Sequence edits to a 64-residue minibinder against a Clostridium ABM domain-containing protein

The target was an ABM domain-containing protein from Clostridium, and the binder was a minibinder of 64 residues.

Target sequence: MIIITAKSIVKQDKIDEFINLAKELVKKSVKESGCISYNLYQDINYENMFTFIEEWESKKAIKSHNDSDHFKTIVPELEKLREKSADINLYKKI

Starting design: GEEEEEEQVRFFRPRLREFMKDRRRRLGLTEEEEEQEIENMVKFYRLFIDDGDISDEELAFFAF

Here is the predicted structure of the unmutated complex.
Amino acid sequence: MIIITAKSIVKQDKIDEFINLAKELVKKSVKESGCISYNLYQDINYENMFTFIEEWESKKAIKSHNDSDHFKTIVPELEKLREKSADINLYKKI
Amino acid sequence: GEEEEEEQVRFFRPRLREFMKDRRRRLGLTEEEEEQEIENMVKFYRLFIDDGDISDEELAFFAF
Repeated sequence: MIIITAKSIVKQDKIDEFINLAKELVKKSVKESGCISYNLYQDINYENMFTFIEEWESKKAIKSHNDSDHFKTIVPELEKLREKSADINLYKKI
Repeated sequence: GEEEEEEQVRFFRPRLREFMKDRRRRLGLTEEEEEQEIENMVKFYRLFIDDGDISDEELAFFAF
């Protein structure tokens, strides 16, 4: 099991657009084989800060996710809505 | 081991910058933004390093 966190700082005037697109990404990603969970969270203190927290069964599942049509279609659009590149971190359970 | 992995990562960074050249030009990334994307890609490279079966093109997609 591999955990991915992806923190985004979203342009202040793009928050609603980011939420709509990100929810579509979540909806499609949770259906993938090897996706244990895929959720979007908003920071309690900073309305323009969001974190995806993803759980994957394997490295192969992560590769398949990144090769998917929904990833290739939606993620580039999310990038345009962020202030800067996401802060991505990877974890394993110990 | 760990010394071999750090050597592979050290040579991977310049290769990745060259691979991303078109992307940087199209998006107008600042130096700081490029470094964050490079660091994201390196994190995924470390994840797949022992598989020996991942291309620079595949790693570029992980950075998003």

Every structure, contact and ranking below was computed, and any effect on binding is a prediction, not a laboratory measurement.

1. The first mutant carried Q36→Y/K43→Y, both on the binder's helix 2. It ranked lower than the starting design, which therefore stayed as the incumbent. In the incumbent, Q36 packed against target S85. K43 did more: it formed a salt bridge with target D87, hydrogen-bonded to the backbone of I88 and to N89, and lay against L90. The model gave no dependable placement for either tyrosine, so their new contacts cannot be described. Tyrosine has no positive charge with which to answer D87, which may have contributed to the loss, but the two edits were not separated.

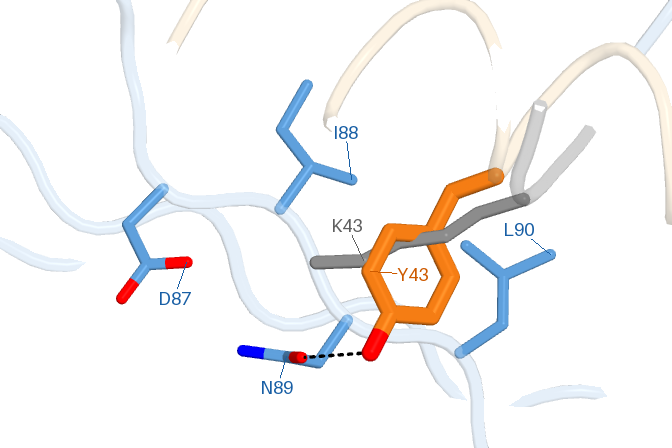
Close-up of K43→Y, with the old side chain in gray, the new one in orange and target residues D87, I88, N89 and L90 in blue. Dashes in these pictures mark polar contacts in a single prediction; only those that persist from model to model count as bonds in the text.

2. The next mutant changed a single residue, E33→D, near the start of the binder's helix 2. The calculation favored it over the incumbent, and D33 was carried forward. E33 had made only glancing contact with target E83, K84 and S85. D33 settled on S85: its side chain hydrogen-bonded to the S85 backbone, its own backbone hydrogen-bonded to S85, and it packed against the same residue. Both side chains are acidic, so charge alone cannot account for the difference; the shorter length of aspartate probably suited this spot better.

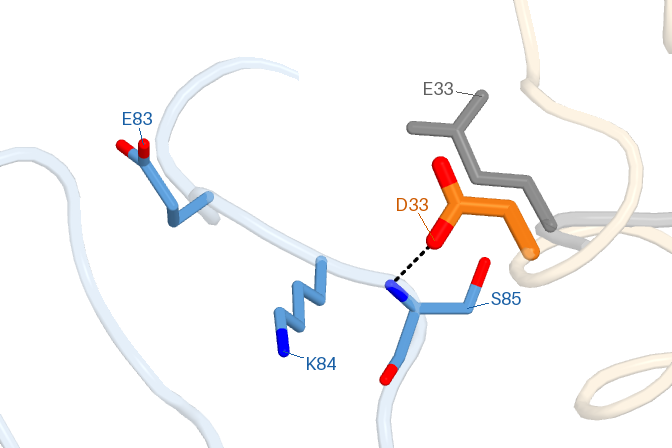
Close-up of E33→D beside target residues E83, K84 and S85.

3. E58→D/L59→I/F62→M altered the binder's helix 3 and the loop that follows it. This mutant ranked higher than the incumbent and replaced it. D58 kept the salt bridge that E58 had made with target K63, although it also lay near the like-charged target D67. Residue 59 had no steady contact with the target before or after. F62 had none either, whereas M62 packed on target K63 and N66. Elsewhere, the binder's F48 gained packing on target I62, while its D51 lost packing on target K59. The new contacts of the flexible, greasy M62 may have helped, but the edits came together and none can be given the credit.

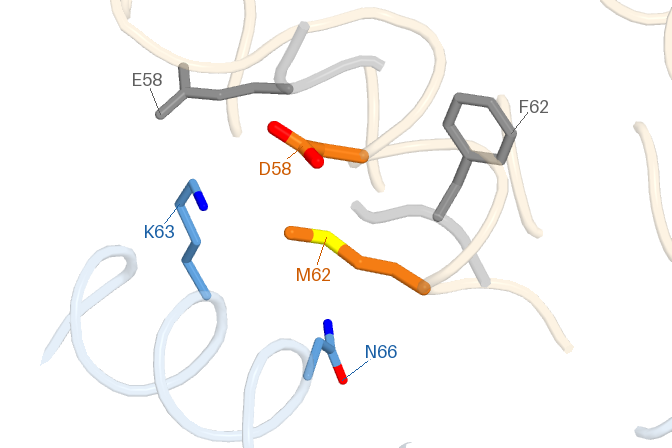
Close-up of F62→M and E58→D near target residues K63 and N66.

4. A63→G/F64→D fell in the loop at the binder's C-terminal end. The calculation favored the pair, which became part of the incumbent. A63 had only brushed target I88, and F64 had touched E79 and R82 just as lightly. After the edits, the backbone of G63 hydrogen-bonded to target N66. D64 formed a salt bridge with target R82, packed on F52, and hydrogen-bonded through its backbone to Y38 and H65. Some contacts were given up elsewhere, including the salt bridge between the binder's D58 and target K63. A negative charge facing R82 is a plausible reason for the gain, though the share due to G63 is unknown.

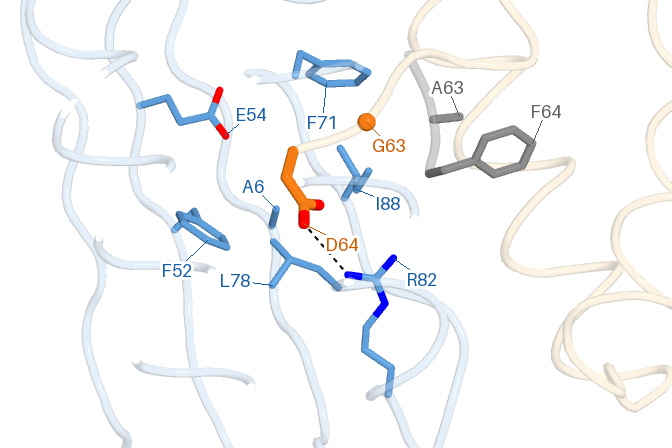
Close-up of F64→D and A63→G, with the old binder laid onto the new pose, near target residues A6, F52, E54, F71, L78, R82 and I88.

5. Q8→R/F61→N paired a residue on the binder's helix 1 with one on helix 3. The mutant ranked level with the incumbent, which was kept unchanged. Residue 8 had no steady contact with the target as either glutamine or arginine. F61 had lightly touched target N66 and F71, and N61 kept only a light touch on F71. With so little contact at stake, an even result was unsurprising.

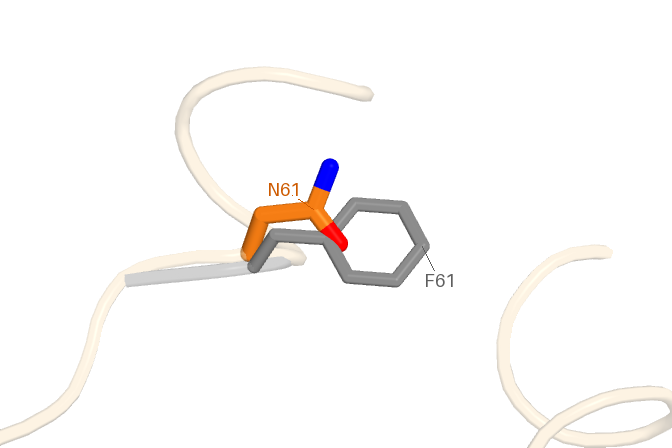
Close-up of F61→N, where no target residue is close enough to be drawn.

6. Q36→Y/G63→F joined an edit on the binder's helix 2 to one in its C-terminal loop. It ranked far lower, and the incumbent stood. Q36 had packed on target S85 and D87, while the backbone of G63 had hydrogen-bonded to target N66. Neither new aromatic residue could be placed with confidence. Phenylalanine is far bulkier than glycine, so crowding at position 63 is one possible cause; the larger side chain at 36 is another, and this mutant cannot tell them apart.

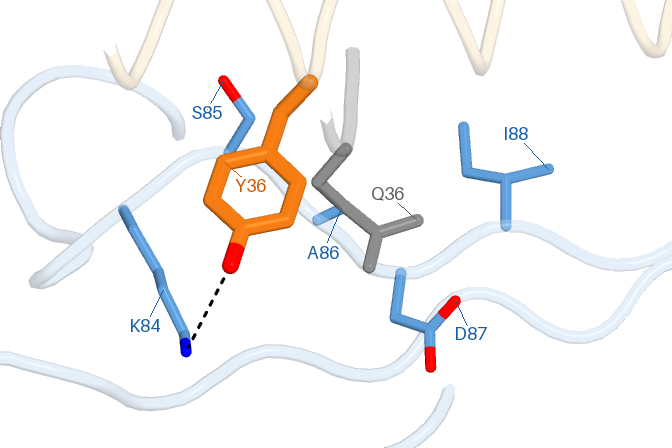
Close-up of Q36→Y near target residues K84, S85, A86, D87 and I88.

7. D51→S was a lone edit in the loop after the binder's helix 2. The calculation disfavored it, and D51 was retained. In the incumbent, D51 only grazed target K59, whereas S51 formed a hydrogen bond to that same lysine. The added bond did not bring a better ranking. Serine is neutral, so the loss of a negative charge near a positive lysine may have outweighed it.

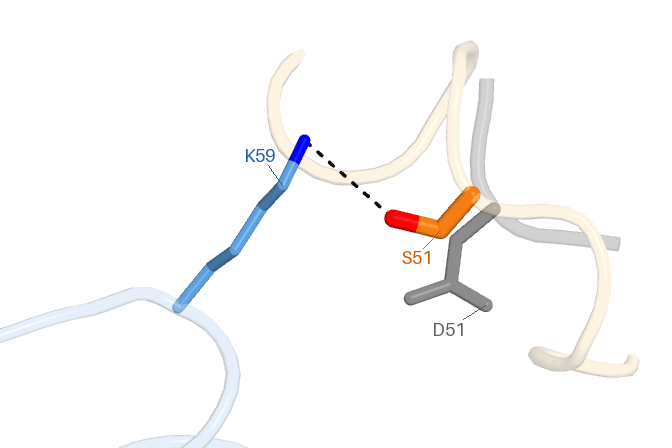
Close-up of D51→S beside target residue K59.

8. E18→P/E37→D placed one edit on the binder's helix 1 and the other on helix 2. This mutant ranked higher than the incumbent and took its place. Residue 18 made no steady contact with the target before or after. E37 had hydrogen-bonded to target S85 and packed on it; D37 kept the hydrogen bond but not the packing. These contacts do not explain the improvement, and it cannot be assigned to either edit.

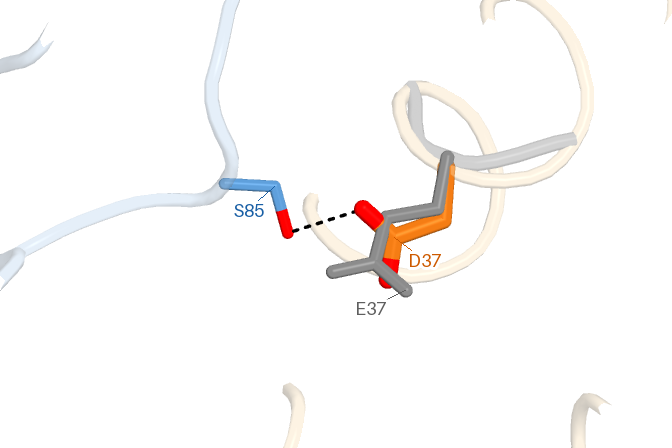
Close-up of E37→D beside target residue S85.

9. I54→V trimmed a greasy side chain in the loop between the binder's helices 2 and 3. The calculation put the mutant on a par with the incumbent, and I54 stayed. Both isoleucine and valine packed on target K63. Around them, the binder's D58 regained a salt bridge with K63, while its K43 lost packing on target L90. The two side chains are similar in size and equally nonpolar, which fits the lack of any real difference.

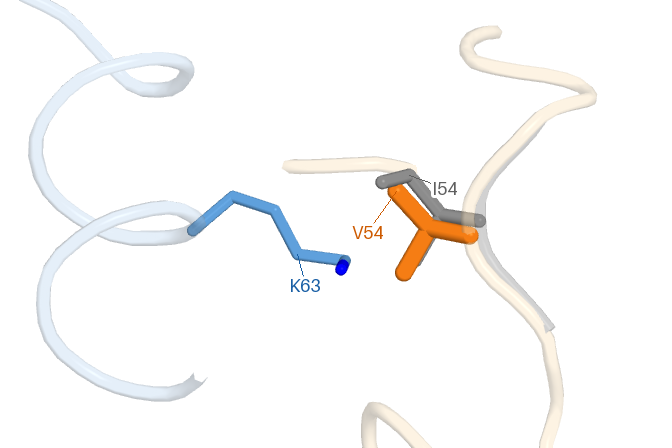
Close-up of I54→V beside target residue K63.

10. E7→R/S55→T changed the binder's helix 1 and the loop before helix 3. The mutant fell far below the incumbent, which was not altered. Neither position had a steady contact with the target, in the old form or the new. The differences lay elsewhere: the binder's L27 lost its packing on target E79 and K80, and Q36 lost its packing on D87, while D33 gained packing on K84. Those losses agree with the lower rank, but the contacts do not show how the edits led to them.

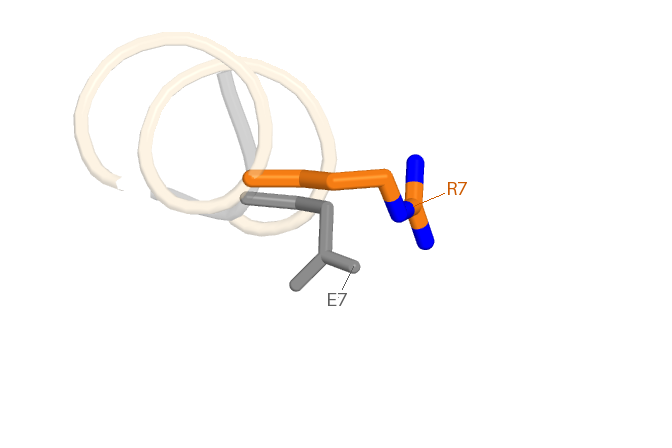
Close-up of E7→R, where no target residue is close enough to be drawn.

11. F11→P/T30→A/Y45→F touched the binder's helix 1, the loop after it and helix 2. The calculation strongly disfavored this mutant, and none of its edits was kept. None of the original residues had held a steady contact with the target, and the replacements could not be placed reliably. Lost target contacts at these positions therefore cannot explain the fall. Replacing the large aromatic F11 may have weakened packing within the binder itself, but the other edits could also have contributed.

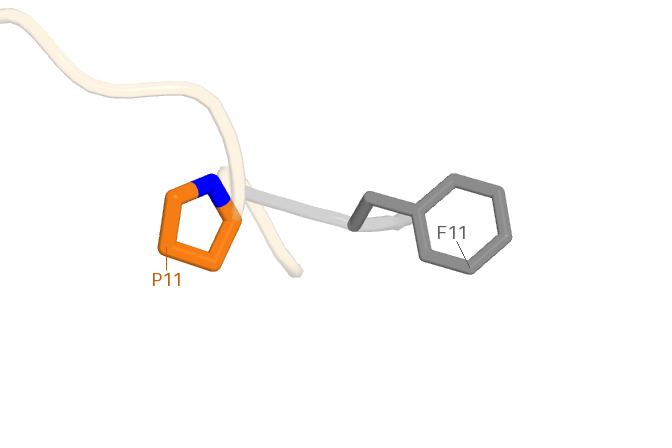
Close-up of F11→P, where no target residue is close enough to be drawn.

12. Q36→E/F48→N/F61→M combined two positions on the binder's helix 2 with one on helix 3. It ranked far lower than the incumbent, which remained in place. Q36 had packed on target S85 and D87, F48 on target K59, I62 and K63, and F61 had barely reached N66 and F71. No replacement had a trustworthy position. Asparagine is small and polar, so it could hardly replace the broad greasy surface of F48, which may be part of the reason. The mutant does not isolate that edit.

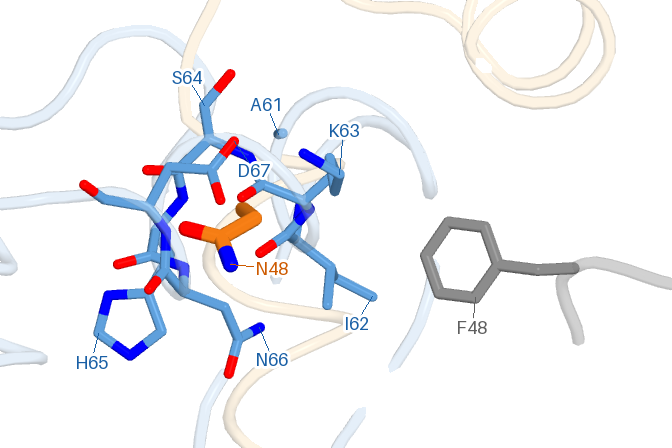
Close-up of F48→N, with the variant laid onto the earlier design's pose, near target residues A61, I62, K63, S64, H65, N66 and D67.

13. D33→T was made alone at the start of the binder's helix 2. The mutant ranked far lower, and D33 was kept. D33 had bonded to target S85 through both side chain and backbone and had packed on it; T33 had no steady contact with the target at all. The binder's L27 also exchanged packing on target K80 for packing on P76, and D58 gained a salt bridge with K63. Threonine lacks the negative charge of aspartate, and the loss of the whole S85 contact probably explains much of the drop.

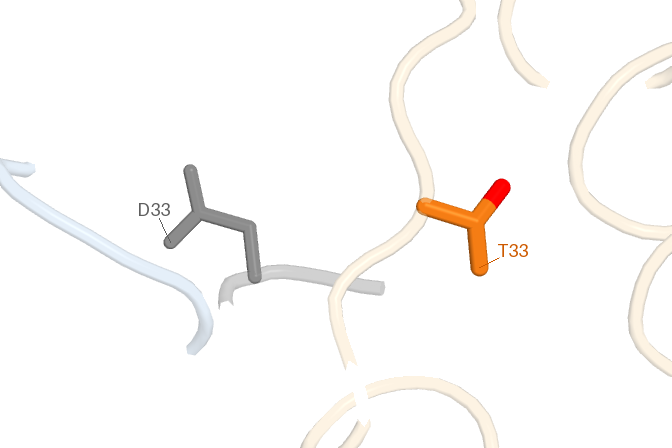
Close-up of D33→T, with the old binder laid onto the new pose, where no target residue is close enough to be drawn.

14. F61→N was tested by itself on the binder's helix 3. The calculation strongly disfavored it, so F61 stayed. Both F61 and N61 only skimmed target N66 and F71, and the contacts offer no explanation for so large a fall. The same edit had made no difference in mutant 5, but there it came with Q8→R and on an incumbent that still had E18 and E37. Its effect thus seems to depend on the rest of the sequence.

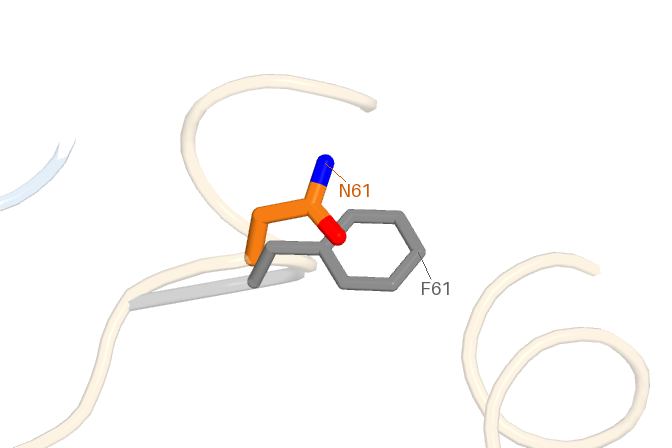
Close-up of F61→N made alone, where no target residue is close enough to be drawn.

15. D22→E/D37→Q/D64→Y spanned the binder's helix 1, helix 2 and C-terminal loop. This mutant ranked lower than the incumbent, which was retained. Residue 22 had no steady target contact in either form. Q37 kept the hydrogen bond to target S85 and added one to E79, along with packing on S85. Y64, by contrast, lost the salt bridge with target R82, the packing on F52 and the backbone hydrogen bonds to Y38 and H65, keeping only light touches. Neutral tyrosine cannot replace the charge pairing with R82, a likely part of the cost, though the edits were not tested apart.

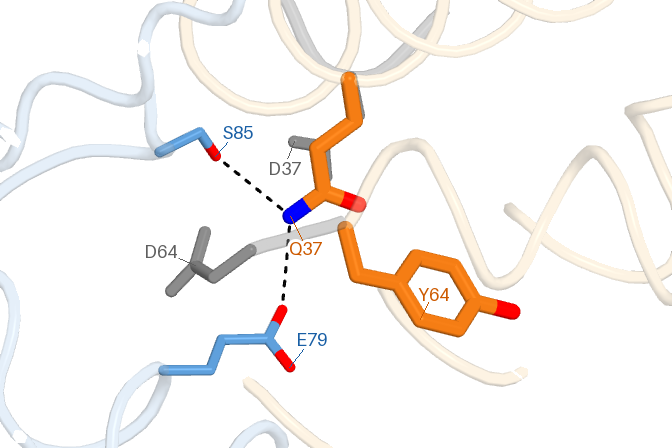
Close-up of D64→Y and D37→Q, with the old binder laid onto the new pose, near target residues E79 and S85.

16. R24→K/F61→N joined an edit on the binder's helix 1 to one on helix 3. It ranked far below the incumbent, and neither edit was adopted. Residue 24 had no steady contact with the target as arginine or lysine, and N61 barely met F71. The backbone hydrogen bond from the binder's G63 to target N66 was also lost. Since F61→N alone had produced a similarly large fall, it may account for most of this one, with R24→K adding little that can be discerned.

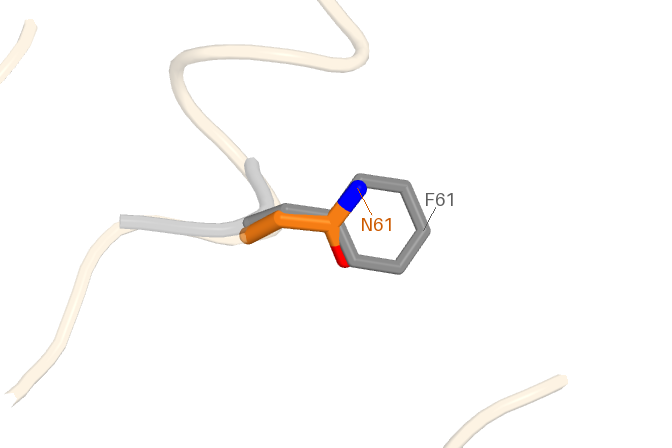
Close-up of F61→N from the mutant that also carried R24→K, where no target residue is close enough to be drawn.

The best design overall was the incumbent set by mutant 8. It carried P18, D33, D37, D58, I59, M62, G63 and D64, and the calculation ranked it far higher than the starting design.

Final design: GEEEEEEQVRFFRPRLRPFMKDRRRRLGLTEEDEEQDIENMVKFYRLFIDDGDISDEDIAFMGD

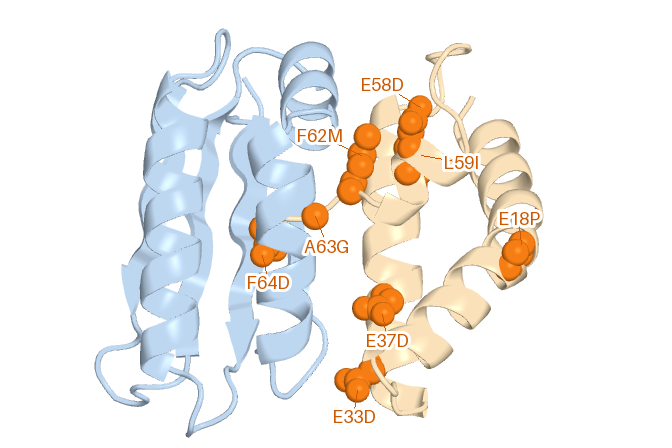
The whole final complex, with the target in pale blue, the binder in pale orange and the side chains that differ from the start as orange spheres.

The predictions favored a binder that met this target with greasy side chains along helix 2 and well-placed charges around them. The clearest lesson came from position 33, which was tested alone each time: aspartate ranked above both glutamate and threonine, and it held target S85. At position 51, aspartate was preferred to serine near target K59, even though serine formed a hydrogen bond.

Further along helix 2, K43 met the target strand around I88 to L90, and swapping it for tyrosine is best avoided, though that edit was tried only with Q36→Y. Q36 is also worth keeping: tyrosine and glutamate there appeared only in mutants that ranked lower, always with other edits. F44 and L47 packed on greasy target residues such as I2, I4 and L90, and N40 hydrogen-bonded to the backbone of A86 and I88; none of these was varied. F48 lay across K59, I62 and K63, where a large nonpolar side chain looks suitable and asparagine a poor choice, though that edit was not isolated.

Near the C-terminal end, an acid at 64 suited target R82, with small G63 beside it and M62 against N66. Phenylalanine at 63 and tyrosine at 64 are best avoided, with the caution that every edit at these positions came in a group. Position 54 accepted isoleucine or valine equally.

Finally, few contacts did not mean freedom to change. F61 barely touched the target, yet replacing it with asparagine in the final design was predicted to be costly. Edits away from the interface deserve the same care as those within it.